# Designing a minibinder against a STAS/SEC14 domain protein

The surface covered by the binder is a mostly hydrophobic helical stretch with lysines along it, plus a neighbouring patch where a loop runs into another helix. It belongs to a STAS/SEC14 domain-containing protein from Aureispira, and the sequence used here may be just one domain of that protein.

Target sequence: MNRIQKIQYKGKEIIYVNYGGLREPEMVKILNQVEQIILSDNKPHLQLTNISDAFATPGFMAAAKIFGKKTQNLTSKSAIVGITGVKALLLKSYNFVSGDKLKAFATEEEAKEYLVQ

Starting binder, a helical minibinder of 67 residues: MTERERRFREKVENMSYEELKEYVRAEIDGDDKDAAFKKSLIEELLAMADKDDAEIIARIKEILARR

All structures and binding effects here are computed, and would need experiments to confirm them.

The main stretch runs from target G85 to V97, and the neighbouring patch from A56 to M61. The binder meets them with helices 2, 3 and 4 and the loop between helices 3 and 4. Each candidate is made from the best design so far, called the parent, and compared with it. Edits always refer to binder residues.

## Helix 2 and the loop before helix 4

I28A gives a much worse predicted binder. In the parent, I28 on helix 2 packs against target K92, whose long hydrocarbon stem can serve as a hydrophobic surface. With alanine, no reliable bound arrangement emerges, so there are no new contacts to inspect. A methyl group is probably too short to cover the lysine.

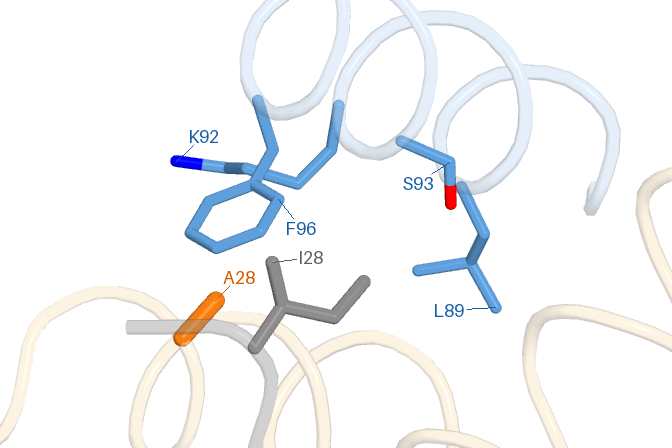
I28A overlaid on the parent's pose near target L89, K92, S93 and F96, with the old side chain gray, the new one orange and target residues blue. Only one of the repeated predictions is pictured each time, with dashes for its possible hydrogen bonds; the text goes by what most predictions agree on, which may be fewer bonds.

The computed call for A49D is a large loss. Binder A49 sits in the loop and nestles against target T57, P58 and M61, whereas the aspartate variant cannot be placed with confidence. A larger, charged group in this snug, largely nonpolar spot would likely crowd it and give up water without compensation.

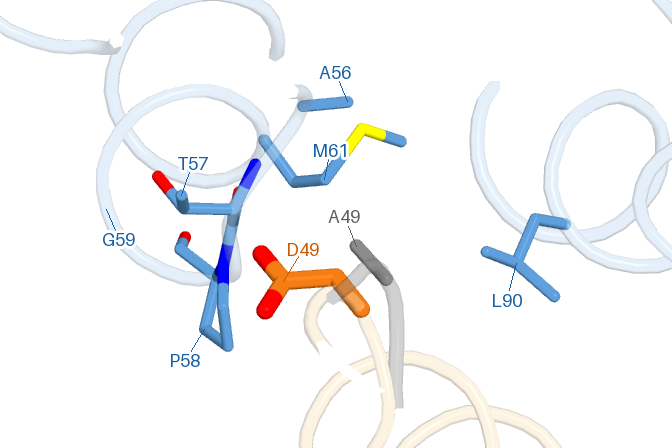
A49D overlaid on the parent's pose near target T57, P58 and M61.

With V24Y, A49D and D50K together, the modelled interaction suffers badly. In the parent, V24 on helix 2 touches target L89, and loop residues A49 and D50 lie against T57 and P58. The variant's placement is uncertain. Since A49D is damaging alone, this tells us little about the other two edits.

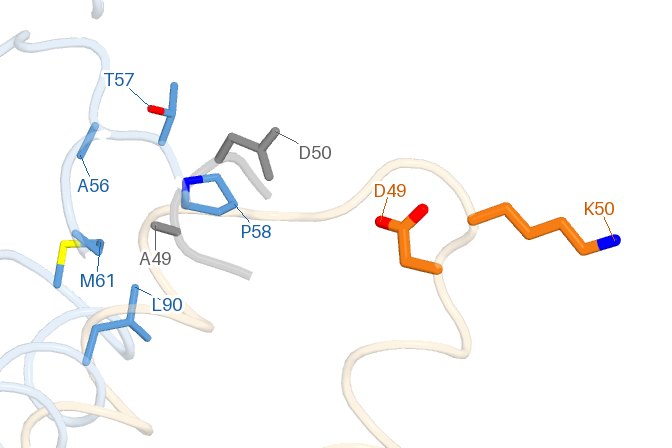
A49D and D50K overlaid on the parent's pose near target T57, P58 and M61.

## The target helix from V86 to K92

The predicted effect of I57V, judged against the parent, is an improvement. I57 on helix 4 packs on target V86. The shorter valine makes no consistent target contact, while binder K21 gains one with V86. Removing a methyl group may let the helices settle differently around that residue. This candidate becomes the parent.

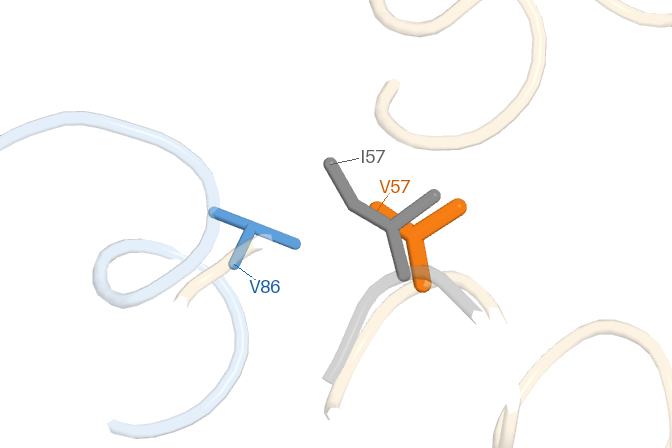
I57V beside target V86.

The R25E variant should bind much less tightly than the parent. R25 on helix 2 packs on target K92, and in the starting design their positive charges lie close together. Glutamate looks like a natural partner for the lysine, yet no dependable complex is predicted. The contacts do not explain this.

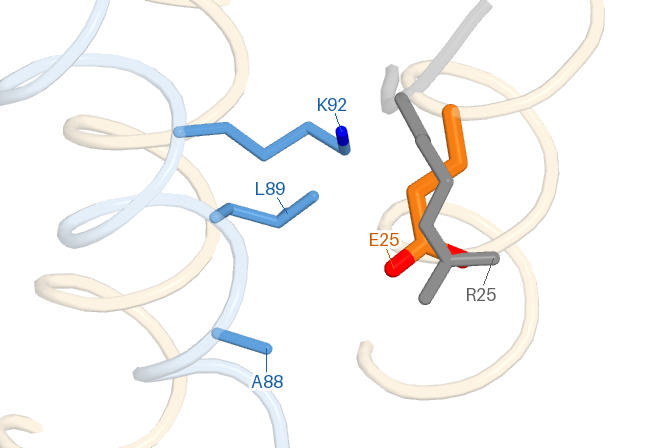
R25E overlaid on the parent's pose near target A88, L89 and K92.

K21Q seems to hurt predicted binding severely. In this parent, K21 on helix 2 lies against target G85 and V86, and the glutamine variant finds no convincing placement. Glutamine is shorter and uncharged, so this parent may rely on the lysine's reach or charge.

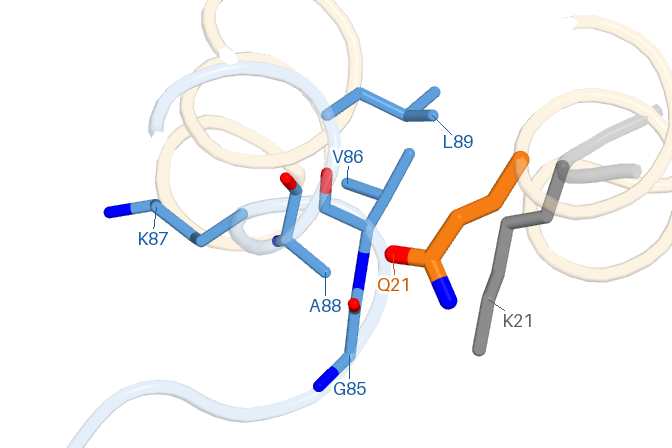
K21Q overlaid on the parent's pose near target G85, V86 and L89.

R25N, L46K and D53S together make a far worse binder in the prediction. They replace residues touching target K92 (R25), S93, Y94 and V97 (L46, on helix 3), and V86 (D53, on helix 4). The binding mode becomes uncertain. Putting a charge in place of a packed leucine is a plausible cause, but no edit is tested separately.

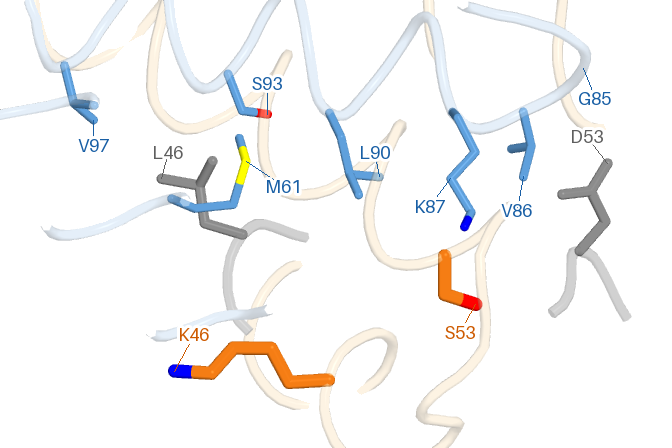
L46K and D53S overlaid on the parent's pose near target M61, V86, S93 and V97.

For Y17V, L45F and I60W combined, the computed call is a large loss. In the parent, Y17 on helix 2 packs on target G85 and V86 and hydrogen bonds to the V86 backbone. L45 on helix 3 meets L89 and L90, and I60 on helix 4 just grazes L89. The variant has no trustworthy pose. Two bulky rings may overcrowd the area around L89, though their effects cannot be separated from the loss of the tyrosine.

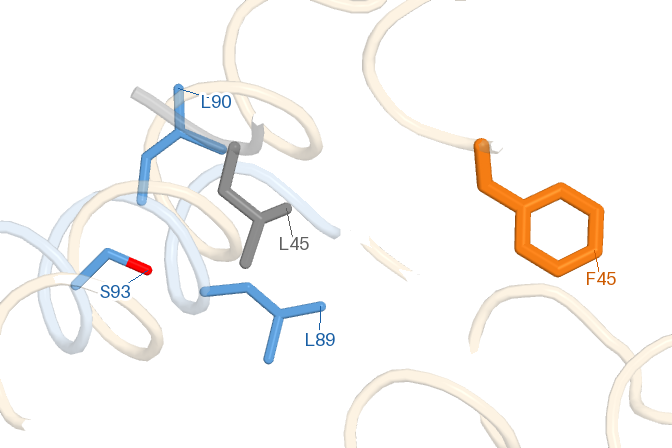
L45F overlaid on the parent's pose near target L89, L90 and S93.

The predicted interaction between the target and the K21Y variant suffers greatly. The lysine's contacts with target G85 and V86 give way to an unresolved interface. A rigid ring may fit poorly where a flexible chain lies, and, like glutamine, tyrosine removes the charge.

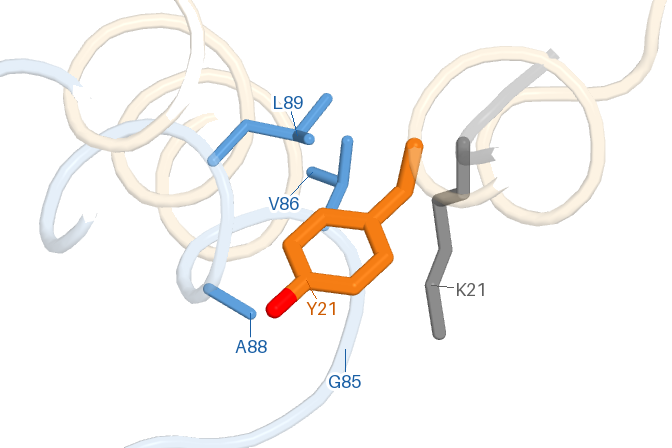
K21Y overlaid on the parent's pose near target G85, V86 and L89.

The modelled effect of R25E, K51L and I56M together is a large improvement. E25 keeps the packing on target K92 and adds L89. In the loop, L51 retains the hydrogen bond that K51 makes to target K87, which uses the binder's backbone. On helix 4, I56 touches V86 and K87, whereas M56 touches V86 and L90, suggesting that the flexible methionine reaches further into the hydrophobic surface.

The surroundings shift too. Binder L46 gains target M61 and loses Y94, V57 picks up V86 as K21 releases it, and L45 loses L90. No single edit can take the credit, but R25E, so damaging alone, is evidently acceptable in this company. All three edits pass into the new parent.

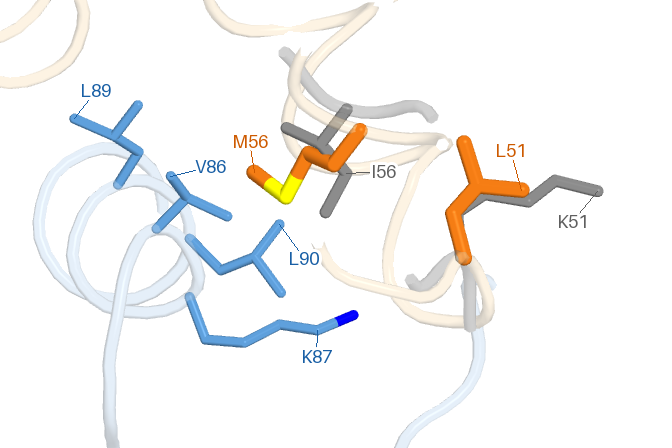
I56M and K51L near target V86, K87, L89 and L90.

## The rim and the hydrophobic centre

The D52W variant is expected to bind far less tightly than the parent. Loop residue D52 only brushes target K87, yet tryptophan here leaves the complex without a credible pose. So marginal a contact explains little; the large ring may disturb the loop's shape.

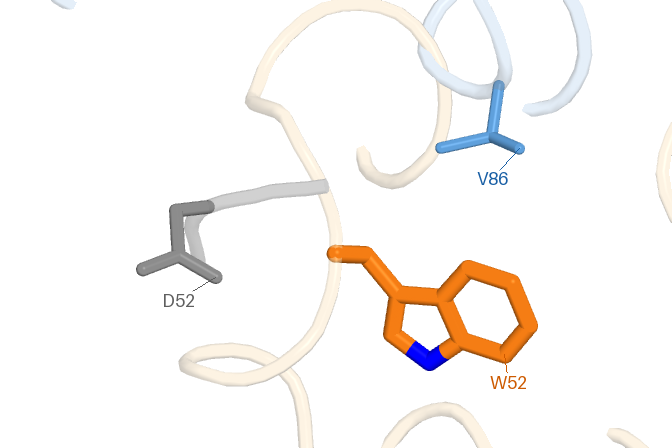
D52W overlaid on the parent's pose near target V86.

E25S seems to matter little for predicted binding. Serine still touches target K92 but gives up L89, and binder Y17 loses its G85 packing and its hydrogen bond to the V86 backbone. This suggests that neither the negative charge at 25 nor those tyrosine contacts are essential here. The parent keeps E25.

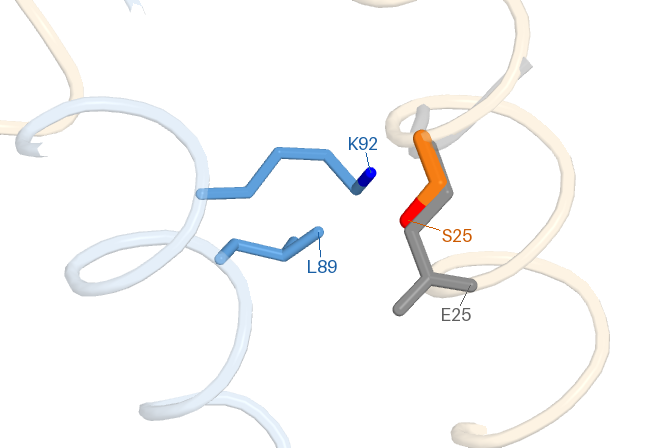
E25S beside target L89 and K92.

M56Q yields a much weaker predicted binder. Glutamine keeps target V86 but loses L90. The loop also shifts: binder A49 trades M61 for L90, D50 gains T57, and both A49 and L51 lose their backbone hydrogen bonds to K87. The two side chains are similar in length, so methionine's nonpolar character is probably what suits L90 and helps keep the loop seated.

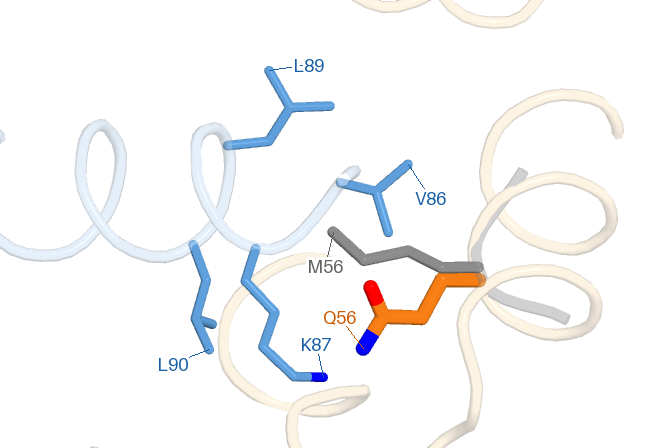
M56Q near target V86, K87, L89 and L90.

The modelled verdict on L45A is a heavy loss. L45 packs on target L89 from helix 3, and the alanine variant cannot be positioned reliably. Trimming the leucine likely leaves a cavity in the middle of the interface.

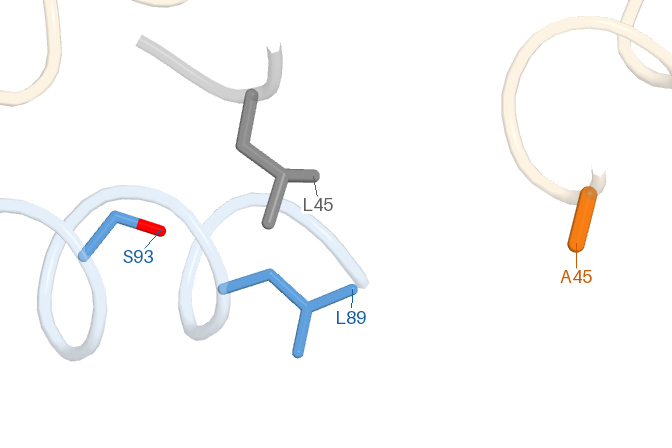
L45A overlaid on the parent's pose near target L89 and S93.

With I28L, A47D and D50R, the computed interaction suffers sharply. The edited positions keep their partners: L28 packs on target K92 and F96, D47 at the end of helix 3 skims P58, and R50 packs on P58. Elsewhere, binder K21 loses L89 and A49 loses M61. The fit may have loosened, but the contacts do not single out an edit.

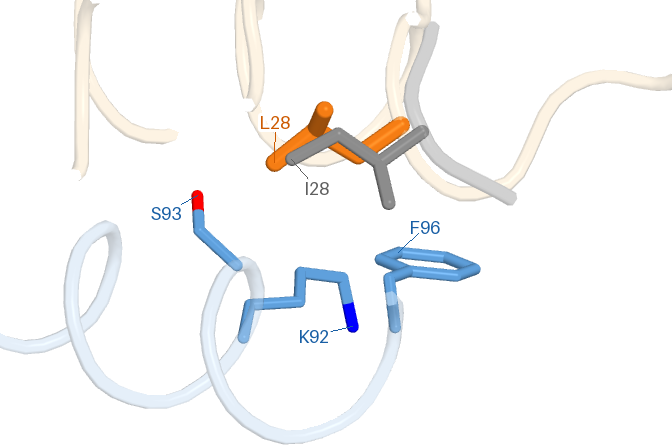
I28L near target K92, S93 and F96.

## The loop and the start of the target helix

The predicted effect of L51E is a large reduction in binding. L51 hydrogen bonds through its backbone to target K87, as the original lysine does, but with glutamate the pose is no longer well defined. The contact alone does not explain this. One possibility is that another negative charge among binder D50, D52 and D53 destabilizes the loop.

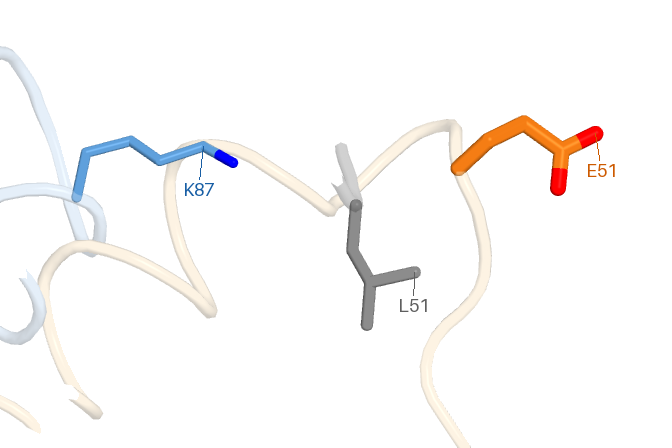
L51E overlaid on the parent's pose beside target K87.

The A47S variant should bind about as well as the parent, according to the prediction. Alanine and serine both make only glancing contact with target P58, so a small hydroxyl group is probably easy to accommodate. Binder Y17 again loses its G85 and V86 backbone contacts at no evident cost. The parent keeps A47.

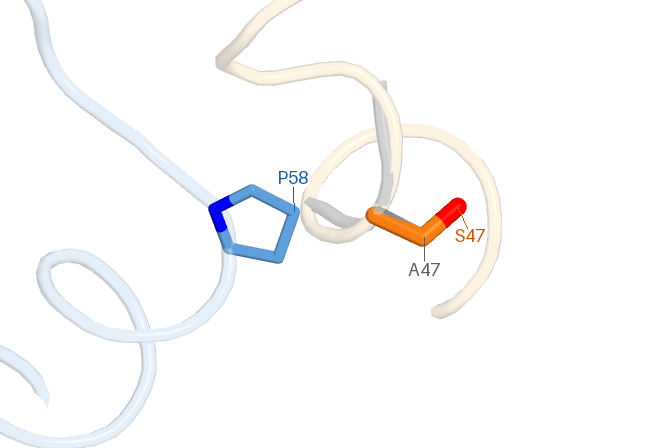
A47S beside target P58.

K21Q, made on the current parent, seems to help predicted binding. Lysine and glutamine both pack on target L89, and binder Y17 once more lets go of G85 and the V86 backbone. These contacts offer no clear reason for the gain. However, the earlier parent, where this edit is very damaging, has K21 against G85 and V86, and a neutral side chain may be better suited to the setting beside L89. Q21 is carried forward.

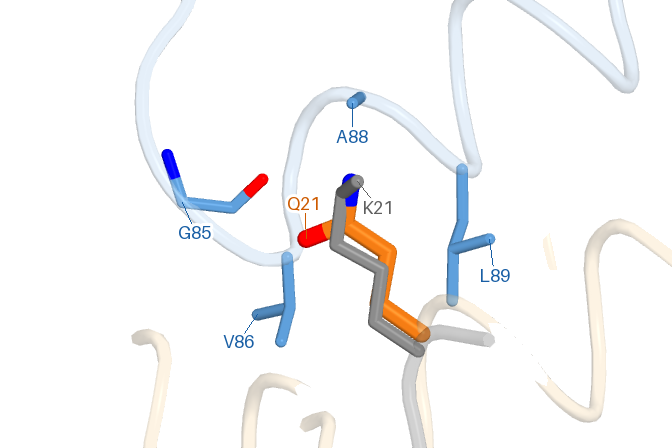
K21Q near target G85, V86, A88 and L89.

A49G produces a far poorer predicted binder. Alanine packs on target A56, T57, P58 and M61 and makes a backbone hydrogen bond to K87. Glycine only skims A56, T57, K87 and L90. Binder L46 loses M61 and D50 loses P58, although M56 gains K87. Removing the methyl group probably both empties a small pocket and loosens the loop. Together with A49D, this suggests a site closely matched to alanine.

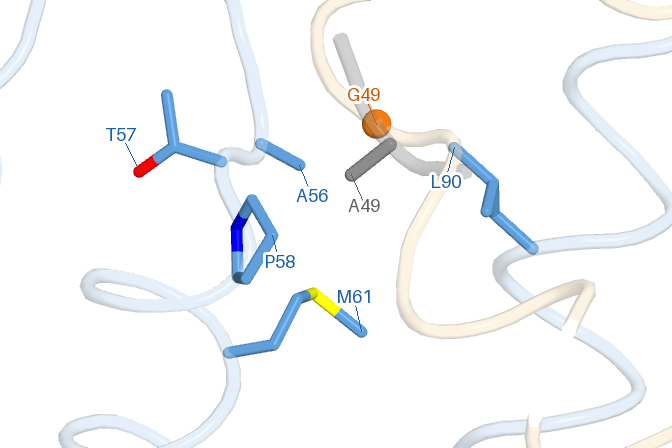
A49G near target A56, T57, P58, M61 and L90.

## The whole interface

The best design carries K21Q, R25E, K51L, I56M and I57V. It is predicted to bind far better than the starting design, with a confidently modelled interface.

Final sequence: MTERERRFREKVENMSYEELQEYVEAEIDGDDKDAAFKKSLIEELLAMADLDDAEMVARIKEILARR

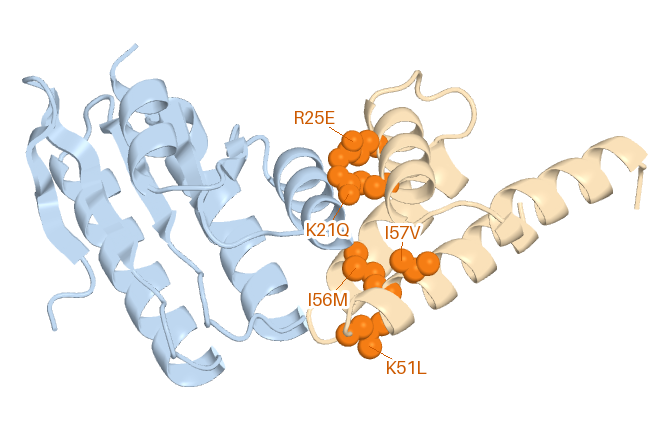
The final complex, with the target pale blue, the binder pale orange and side chains that differ from the start shown as orange spheres.

The predictions favor a binder that covers the target's hydrophobic helix with fitted nonpolar side chains: isoleucine at 28 against K92 and F96, leucine at 45 against L89, and methionine at 56 against V86 and L90, with valine beside it at 57. Binder V24, I42 and L46 extend this cover, and D29 forms a salt bridge with target K92, though none of these is tested alone. In the loop, the predictions favor alanine at 49 against the target's A56 to M61 patch, with the backbone of binder 49 and 51 hydrogen bonding to K87.

The rim allows more choice in the later designs, with glutamate or serine at binder 25, alanine or serine at 47, and glutamine preferred at 21. The predictions argue against shrinking 28, 45 or 49, placing acids at 49 or 51, making 56 polar, or adding large rings at 21 or 52. At 21 and 25, the favored side chain depends on the rest of the binder, so an edit there needs judging afresh when the parent changes.